Side-chain edits in a minibinder directed at Pseudomonas aeruginosa FabZ

The target was FabZ of Pseudomonas aeruginosa, the 3-hydroxyacyl-[acyl-carrier-protein] dehydratase of bacterial fatty acid synthesis. The site combined aromatic and aliphatic side chains from loops, helices and strands with backbone groups available for hydrogen bonding.

Target sequence: MMDINEIREYLPHRYPFLLVDRVVELDIEGKRIRAYKNVSINEPFFNGHFPEHPIMPGVLIIEAMAQAAGILGFKMLDVKPADGTLYYFVGSDKLRFRQPVLPGDQLQLHAKFISVKRSIWKFDCHATVDDKPVCSAEIICAERKL

Starting binder, 82 residues: SSLLGNIPAAYELSQQMHREWMARAEREGYSYAEQLRILDDMEEELRRKPELTAEEQILLIVIMDLKLLVGRAQEEERRRNQ

Structure prediction before any mutation:
């Protein structure tokens, strides 16, 4: 379990692009993580998107999964951004959206490590709301030393 | 530097692509069914490419996002007309 204060030690993102509220499961040996974001009507990304049909932008759903995957990557390496390491999203594969994410939803974010080669990390990720699939993808992140 | 690694820029571009599609659909008078068919064709074309640029990856995301939005609108219209 990680609260927002611990999450902020691992993710340099800040408002309005810090998209992980809590980590609820972290299994370093199993190389997987489960986290969530509560999605409220007051999120800035609902401004103008769309007045009659507020849905969370797909780009931000993918970014949220990538942030959860990044926390897992930091934990597996046992490092933090303060040690000069960053993770950021550089691509995806097998991307599918099944359902929109709406105000009032709790977006569950799942990531499992696949591989790392030459500082390119791959994770098997999916997101759910009320145990129904929302999004799935293979998420590719770059590890960068500063 | 990757556009995808700059989330504020990627988000703004995705919003612009959304607005451009909505404007095109209104200008052309596309029905929901026509929008879904065109978006399906655009998605299929992108997925055939061996590699996508950062902008193309964002466009693919936007296309799938639009398909969810338009599909919901089509379903709501169908229910109202019953």
């Amino acid at each position: 379990m990680m609260d927002i204060n611990e999450i902020r030690e691992y993710l340099p993102h800040r408002y309005p692009f810090l998209l992980v509220d809590r980590v609820v499961e972290l299994d370093i040996e199993g190389k997987r993580i489960r986290a969530y974001k509560n999605v409220s009507i007051n999120e800035p990304f609902f401004n103008g998107h769309f007045p009659e049909h507020p849905i969370m932008p797909g780009v931000l759903i993918i970014e949220a999964m990538a942030q959860a995957a990044g926390i897992l990557g930091f934990k597996m390496l046992d490092v933090k951004p303060a040690d000069g390491t960053l993770y950021y999203f550089v691509g995806s594969d097998k991307l599918r959206f099944r359902q929109p994410v709406l105000p009032g939803d709790q977006l569950q974010l799942h990531a499992k490590f696949i591989s790392v080669k030459r500082s390119i990390w791959k994770f098997d990720c999916h997101a759910t709301v009320d145990d129904k699939p929302v999004c799935s993808a293979e998420i590719i992140c770059a590890e960068r030393k500063l | 530097s990757s556009l995808l690694g700059n989330i504020p820029a990627a988000y703004e571009l995705s919003q612009q692509m959304h607005r451009e599609w909505m404007a095109r659909a209104e200008r052309e008078g596309y029905s929901y069914a026509e929008q879904l068919r065109i978006l399906d064709d655009m998605e299929e074309e992108l997925r055939r490419k061996p590699e996508l640029t950062a902008e193309e990856q964002i466009l693919l995301i936007v296309i799938m996002d639009l398909k969810l939005l338009v599909g919901r609108a089509q379903e709501e219209e169908r229910r109202r007309n019953q």

All structures and outcomes described here were computational predictions, and none was tested by experiment.

The binder's N-terminal loop lay along target Phe89 and Val90, and its first helix ran from target Phe17 to Phe50. The second helix reached target Leu95, while the third covered a surface that included target Gly58, Phe97 and Pro100. Each variant was made from and compared with the baseline, the best design up to that point.

1. Once R47I and L68S were made, the predicted interaction with the target was undermined. Binder Arg47 had hydrogen-bonded to the backbone of target Leu95, whereas isoleucine made no stable contact. Binder Leu68 had rested against target Gln99 and Pro100, and the small, polar serine only grazed the proline. Lost nonpolar packing was a plausible cause, although the two edits were not separated.

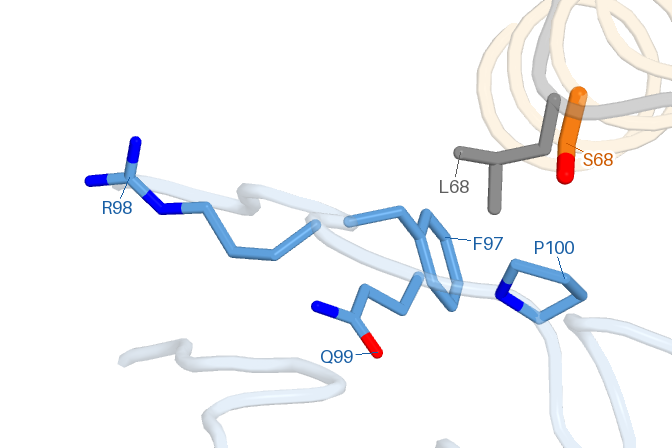
L68S near target Phe97, Gln99 and Pro100, with the old side chain in gray, the new one in orange and target residues in blue. Here and below, any dashes link polar atoms that lie close in one sampled model; the description keeps to bonds found in a majority of the models.

2. The modelled interaction between the target and the S14Y variant was essentially unaffected. In the first helix, binder Ser14 had touched only target Val59. Tyrosine kept that contact, reached target Pro57 and hydrogen-bonded to target His49. Binder Tyr11 and Gln15 each lost some packing, which may have offset these additions.

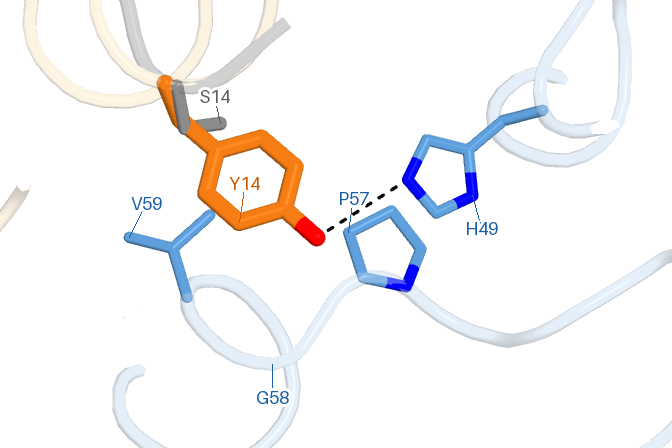
S14Y beside target His49, Pro57, Gly58 and Val59.

3. Introducing I7P and M22F into the binder left its predicted affinity about the same. Early in the first helix, proline kept the contacts of binder Ile7 with target Phe17 and Glu63 but not Leu60. Further along, binder Phe22 met target Phe50, where methionine had made no lasting contact. Either both effects were small or they cancelled.

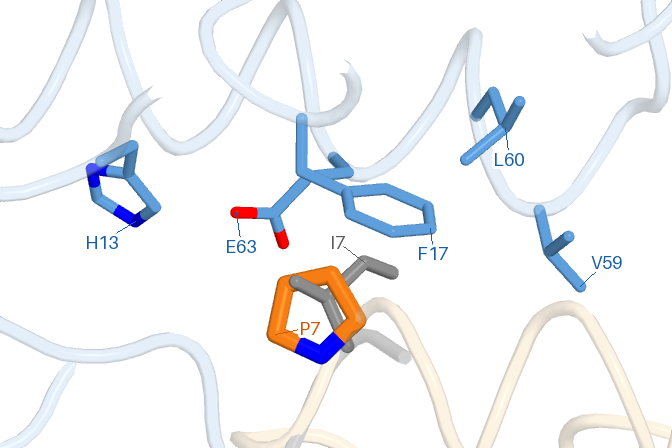
I7P with target His13, Phe17, Leu60 and Glu63.

4. For the variant with I7P and R72Y, predicted affinity fell relative to the baseline. Binder Pro7 again failed to reach target Leu60. In the third helix, tyrosine retained the contact of binder Arg72 with target Pro100 and added target His53. The earlier tolerance of I7P, though with a different partner edit, cast suspicion on the bulky ring, but the contacts did not explain the decline.

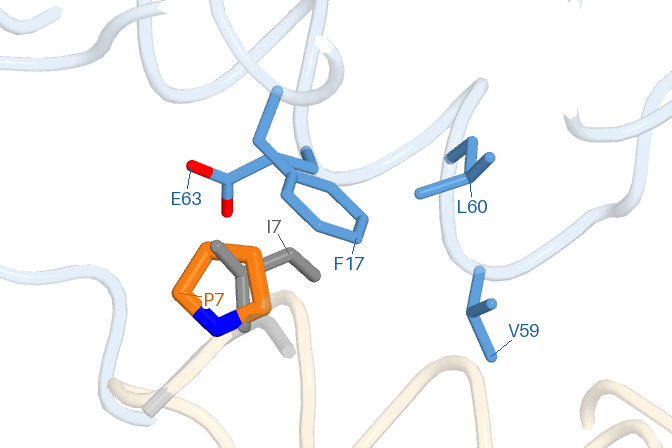
I7P with target Phe17, Val59, Leu60 and Glu63.

5. Variant I61T was level with the baseline in predicted affinity. Binder Ile61, in the third helix, had sat among target Gly58, Val59, Ile62, Leu95 and Phe97. Threonine, smaller but also beta-branched, kept all of these except Leu95, which suggested that its shape was adequate for this nonpolar patch.

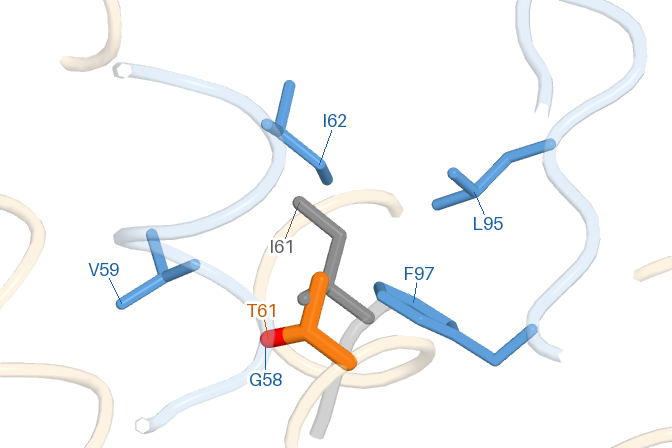
I61T among target Gly58, Val59, Ile62, Leu95 and Phe97.

6. With I7M and S14M in place, the modelled interaction was probably weakened. Both methionines kept the old contacts, with binder Met7 adding target Val59 and binder Met14 adding target His49 and Pro57. However, binder Tyr11 lost its packing with target Pro57, as did binder Gln15 with target His49. The longer side chains may have displaced their neighbours.

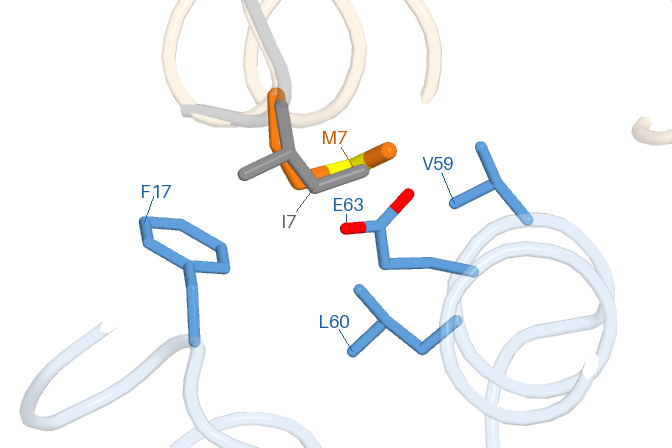
I7M near target Phe17, Val59, Leu60 and Glu63.

7. The predicted interaction between the target and the R72M variant benefited. Binder Arg72 had contacted only target Pro100, while methionine lay against both Pro100 and Ile55 of the target. A flexible, uncharged side chain probably suited these nonpolar loop residues better than a charged group or the rigid tyrosine tried earlier. R72M was carried forward into the baseline.

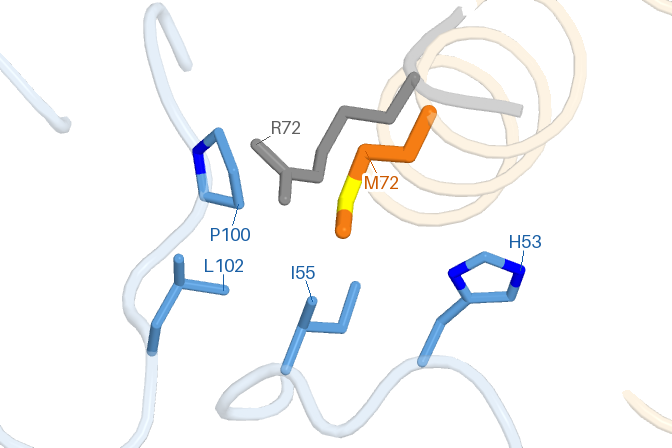
R72M near target His53, Ile55, Pro100 and Leu102.

8. Introducing Y11I and L69Y decreased the binder's predicted affinity. In the first helix, binder Tyr11 had spanned target Phe17, Phe45, Pro57 and Leu60, of which isoleucine reached only Leu60. In the third, tyrosine kept the contacts of binder Leu69 with target Phe50 and His53 and added Ile55. Removing the broad ring at position 11 seemed the likelier cause, although neither edit was tested alone.

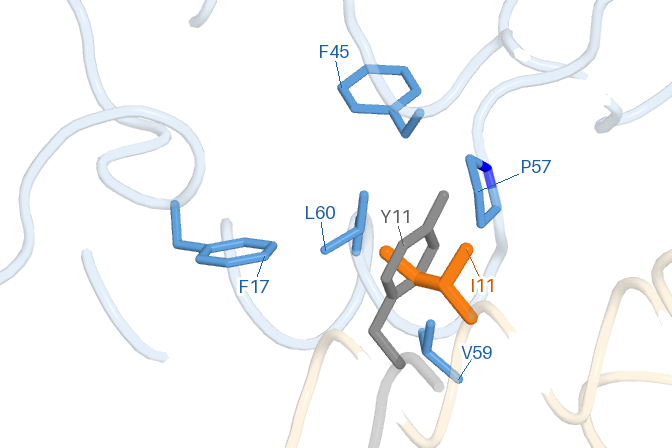
Y11I facing target Phe17, Phe45, Pro57 and Leu60.

9. For the variant with G5M and I61Y, computed affinity stayed level. Binder Met5 preserved the glycine's backbone hydrogen bond with target Phe89 and added packing against target Tyr88 and Val90. Binder Tyr61 gave up target Gly58 and Phe97 in exchange for contact with Phe89 and a hydrogen bond to Ser92. The added bulk rearranged the contacts without evident benefit.

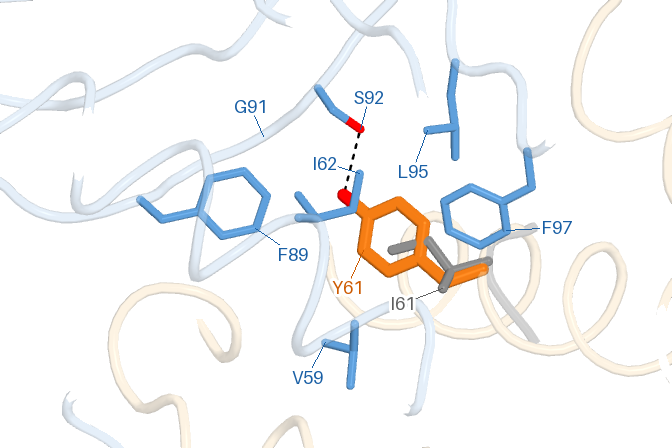
I61Y among target Val59, Ile62, Phe89, Ser92 and Leu95.

10. The variant with H18M and R47H showed a slight loss of predicted affinity. Binder His18, in the first helix, had touched target Phe50, and methionine reached His49 as well. Binder His47 only brushed target Leu95 and lacked the arginine's hydrogen bond to its backbone. Binder Met72 also came away from target Pro100, so the small decline had no single clear source.

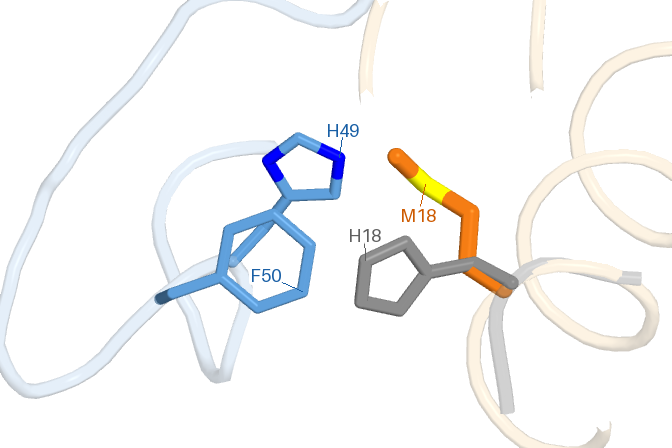
H18M beside target His49 and Phe50.

11. Once H18M and R47D were made, the predicted interaction remained comparable to that of the baseline. Binder Met18 again met target His49 and Phe50, while binder Asp47 had no persistent contact. The hydrogen bond to target Leu95 therefore appeared dispensable here. Replacing a positive charge near target Arg96 with a negative one may have compensated, although no salt bridge formed.

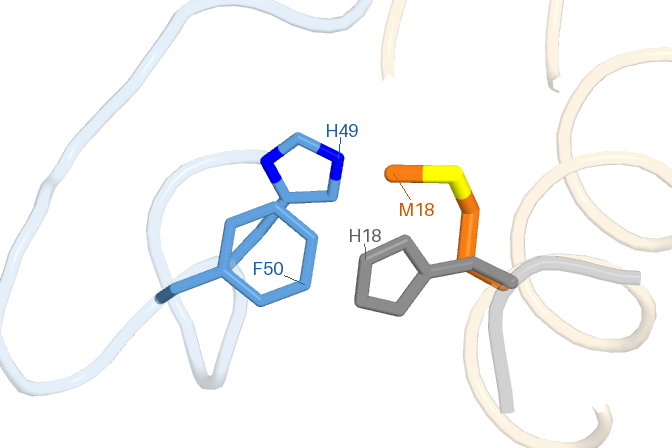
H18M with the target loop residues His49 and Phe50.

12. The modelled interaction between the target and the variant with L4W and Q57L was little changed. Tryptophan kept the contacts of binder Leu4 with target Phe89 and Val90 and extended to Val59. Binder Gln57 had hydrogen-bonded to the backbone of target Ser92, whereas leucine lay against target Phe89, Gly91 and Ser92. The added packing, with a new salt bridge from binder Glu43 to target Arg96, may only have balanced the lost bond.

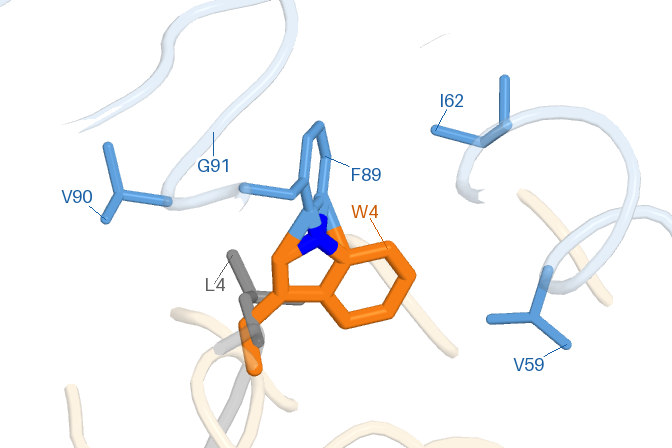
L4W near target Val59, Phe89, Val90 and Gly91.

13. Introducing S14Y, now alongside binder Met72, left predicted affinity essentially unchanged. Where serine had met only target Val59, tyrosine also touched Pro57 and hydrogen-bonded to target His49 and the Gly58 backbone. As in variant 2, binder Tyr11 lost target Phe45, consistent with a trade-off between neighbouring rings on one helix face.

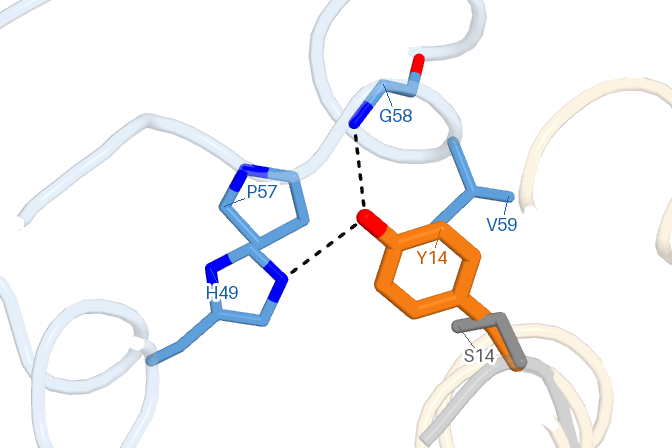
S14Y with target His49, Pro57, Gly58 and Val59.

14. For the variant with Q15N and H18W, predicted affinity rose above the baseline. Binder Gln15 had leaned on target His49, and the shorter asparagine made no stable contact. Binder Trp18 covered target Gly48, His49 and Phe50, where histidine had reached only Phe50. The edits may have jointly improved the fit against this loop, but their shares could not be assigned. Both were carried forward.

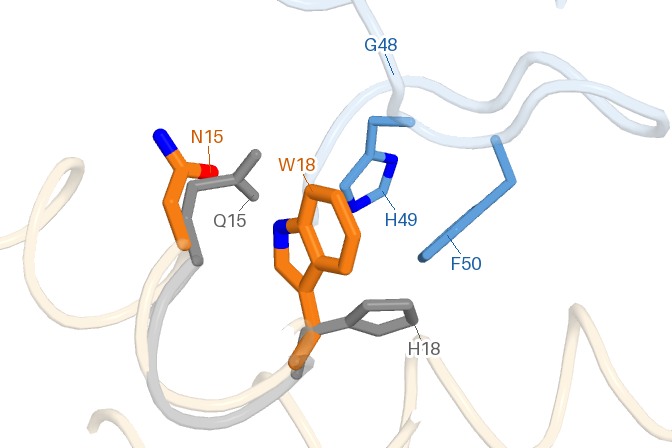
H18W and Q15N beside target Gly48, His49 and Phe50.

15. The variant with L4E and Y11V gave a slight loss of computed affinity. Glutamate left the nonpolar target residues Phe89 and Val90, which binder Leu4 had covered, for target Tyr88, and the backbone hydrogen bond from binder Gly5 to target Phe89 disappeared. Binder Val11, like isoleucine before it, retained only target Leu60. Either edit could have been responsible.

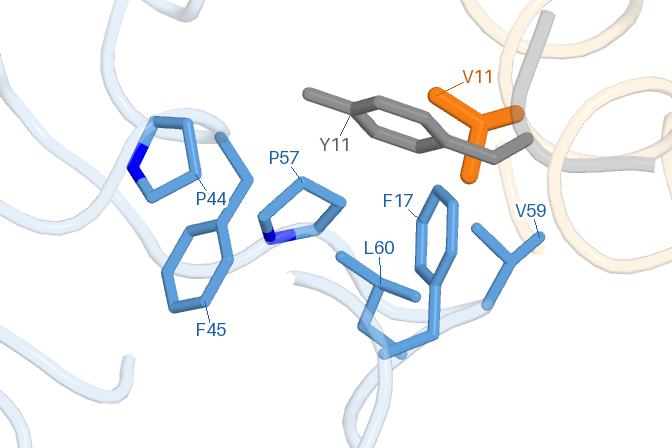
Y11V facing target Phe17, Phe45, Pro57 and Leu60.

16. Once W18K was made, the predicted interaction was preserved. Lysine lost the tryptophan's contacts with target Gly48 and Phe50 but stayed against His49 and hydrogen-bonded to it. A polar contact could apparently stand in for broad aromatic packing, so the gain in variant 14 did not seem to require the indole ring. The baseline kept Trp18.

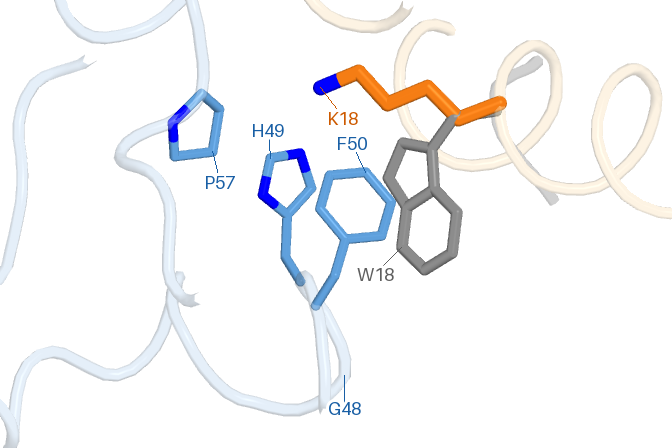
W18K near target Gly48, His49, Phe50 and Pro57.

17. The computed interaction between the target and the variant with I7P and I61T was largely unaffected. Compared with the isoleucines, binder Pro7 lost target Leu60, and binder Thr61 lost target Ile62 and Leu95. Binder Leu4 and Gln57 gained contact with target Gly91, and the glutamine added a hydrogen bond to target Ser92. These adjustments may have made up for the smaller side chains.

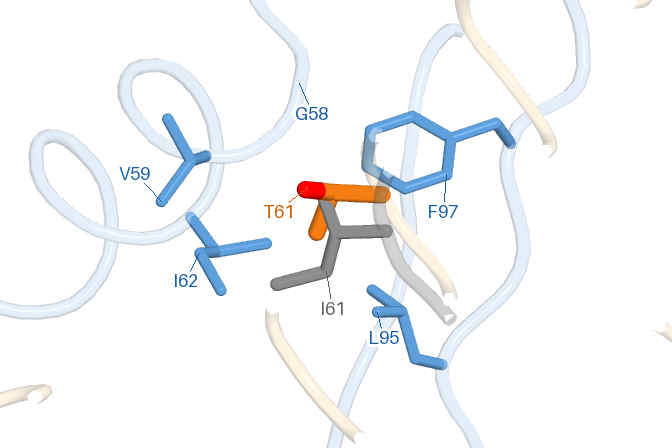
I61T near target Gly58, Val59, Ile62, Leu95 and Phe97.

18. Introducing S2N and L68F increased the binder's predicted affinity. Binder Ser2 had made no lasting contact, whereas asparagine hydrogen-bonded to the backbone of target Phe89. Binder Phe68 extended the leucine's packing on target Gln99 and Pro100 to include Phe97 and Arg98. Firmer anchoring of the N-terminal loop and wider coverage by the ring could each have contributed. Both edits were carried forward.

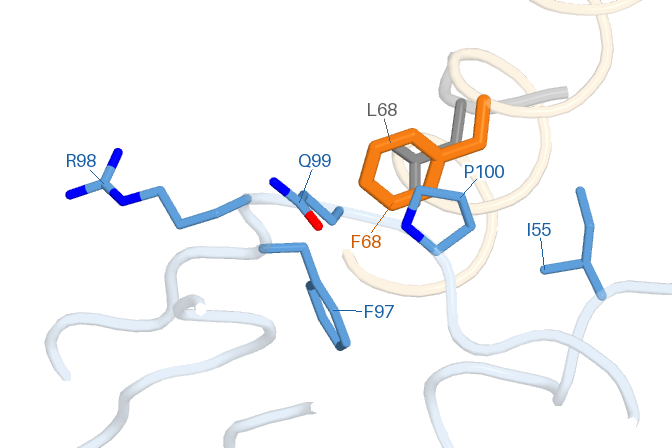
L68F against target Phe97, Arg98, Gln99 and Pro100.

Variant 18 was the best design overall. It carried S2N, Q15N, H18W, L68F and R72M, was predicted to bind far better than the starting binder, and had a confidently modelled interface.

Final sequence: SNLLGNIPAAYELSNQMWREWMARAEREGYSYAEQLRILDDMEEELRRKPELTAEEQILLIVIMDLKFLVGMAQEEERRRNQ

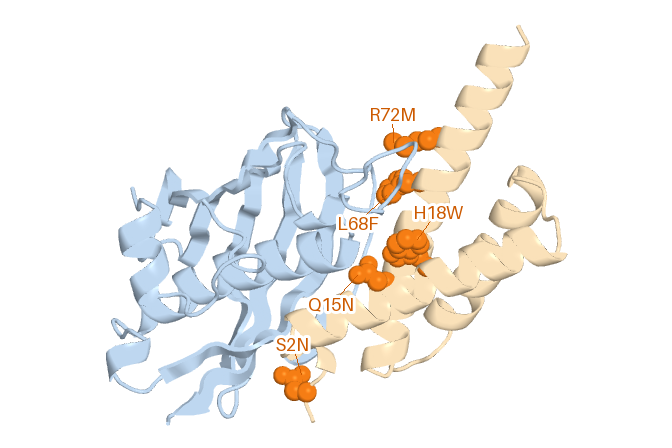
The final complex, with the target in pale blue, the binder in pale orange and the side chains that differ from the start as orange spheres.

Against this site, the predictions favored a largely nonpolar binder face supported by hydrogen bonds to the target backbone. In the third helix, they favored a flexible, uncharged methionine at position 72 near target Ile55, the only gain traced to a single edit. They also pointed to a large hydrophobic residue at position 68, over target Phe97 to Pro100. In the first helix, they favored keeping the aromatic Tyr11 across target Phe17, Phe45, Pro57 and Leu60, and pairing binder Asn15 with tryptophan or lysine at position 18 to engage target His49. Binder Asn2 and Gly5 bonded to the target backbone at Phe89, binder Gln57 at target Ser92, and the unedited binder Asp65 at target Gly58.

Binder position 61 accepted both smaller and larger side chains, and extra bulk at position 14 brought no predicted gain despite added contacts. On the evidence of paired edits, the predictions argued against a small polar residue at binder position 68, short branched residues at 11, tyrosine at 72 and an acidic residue at 4.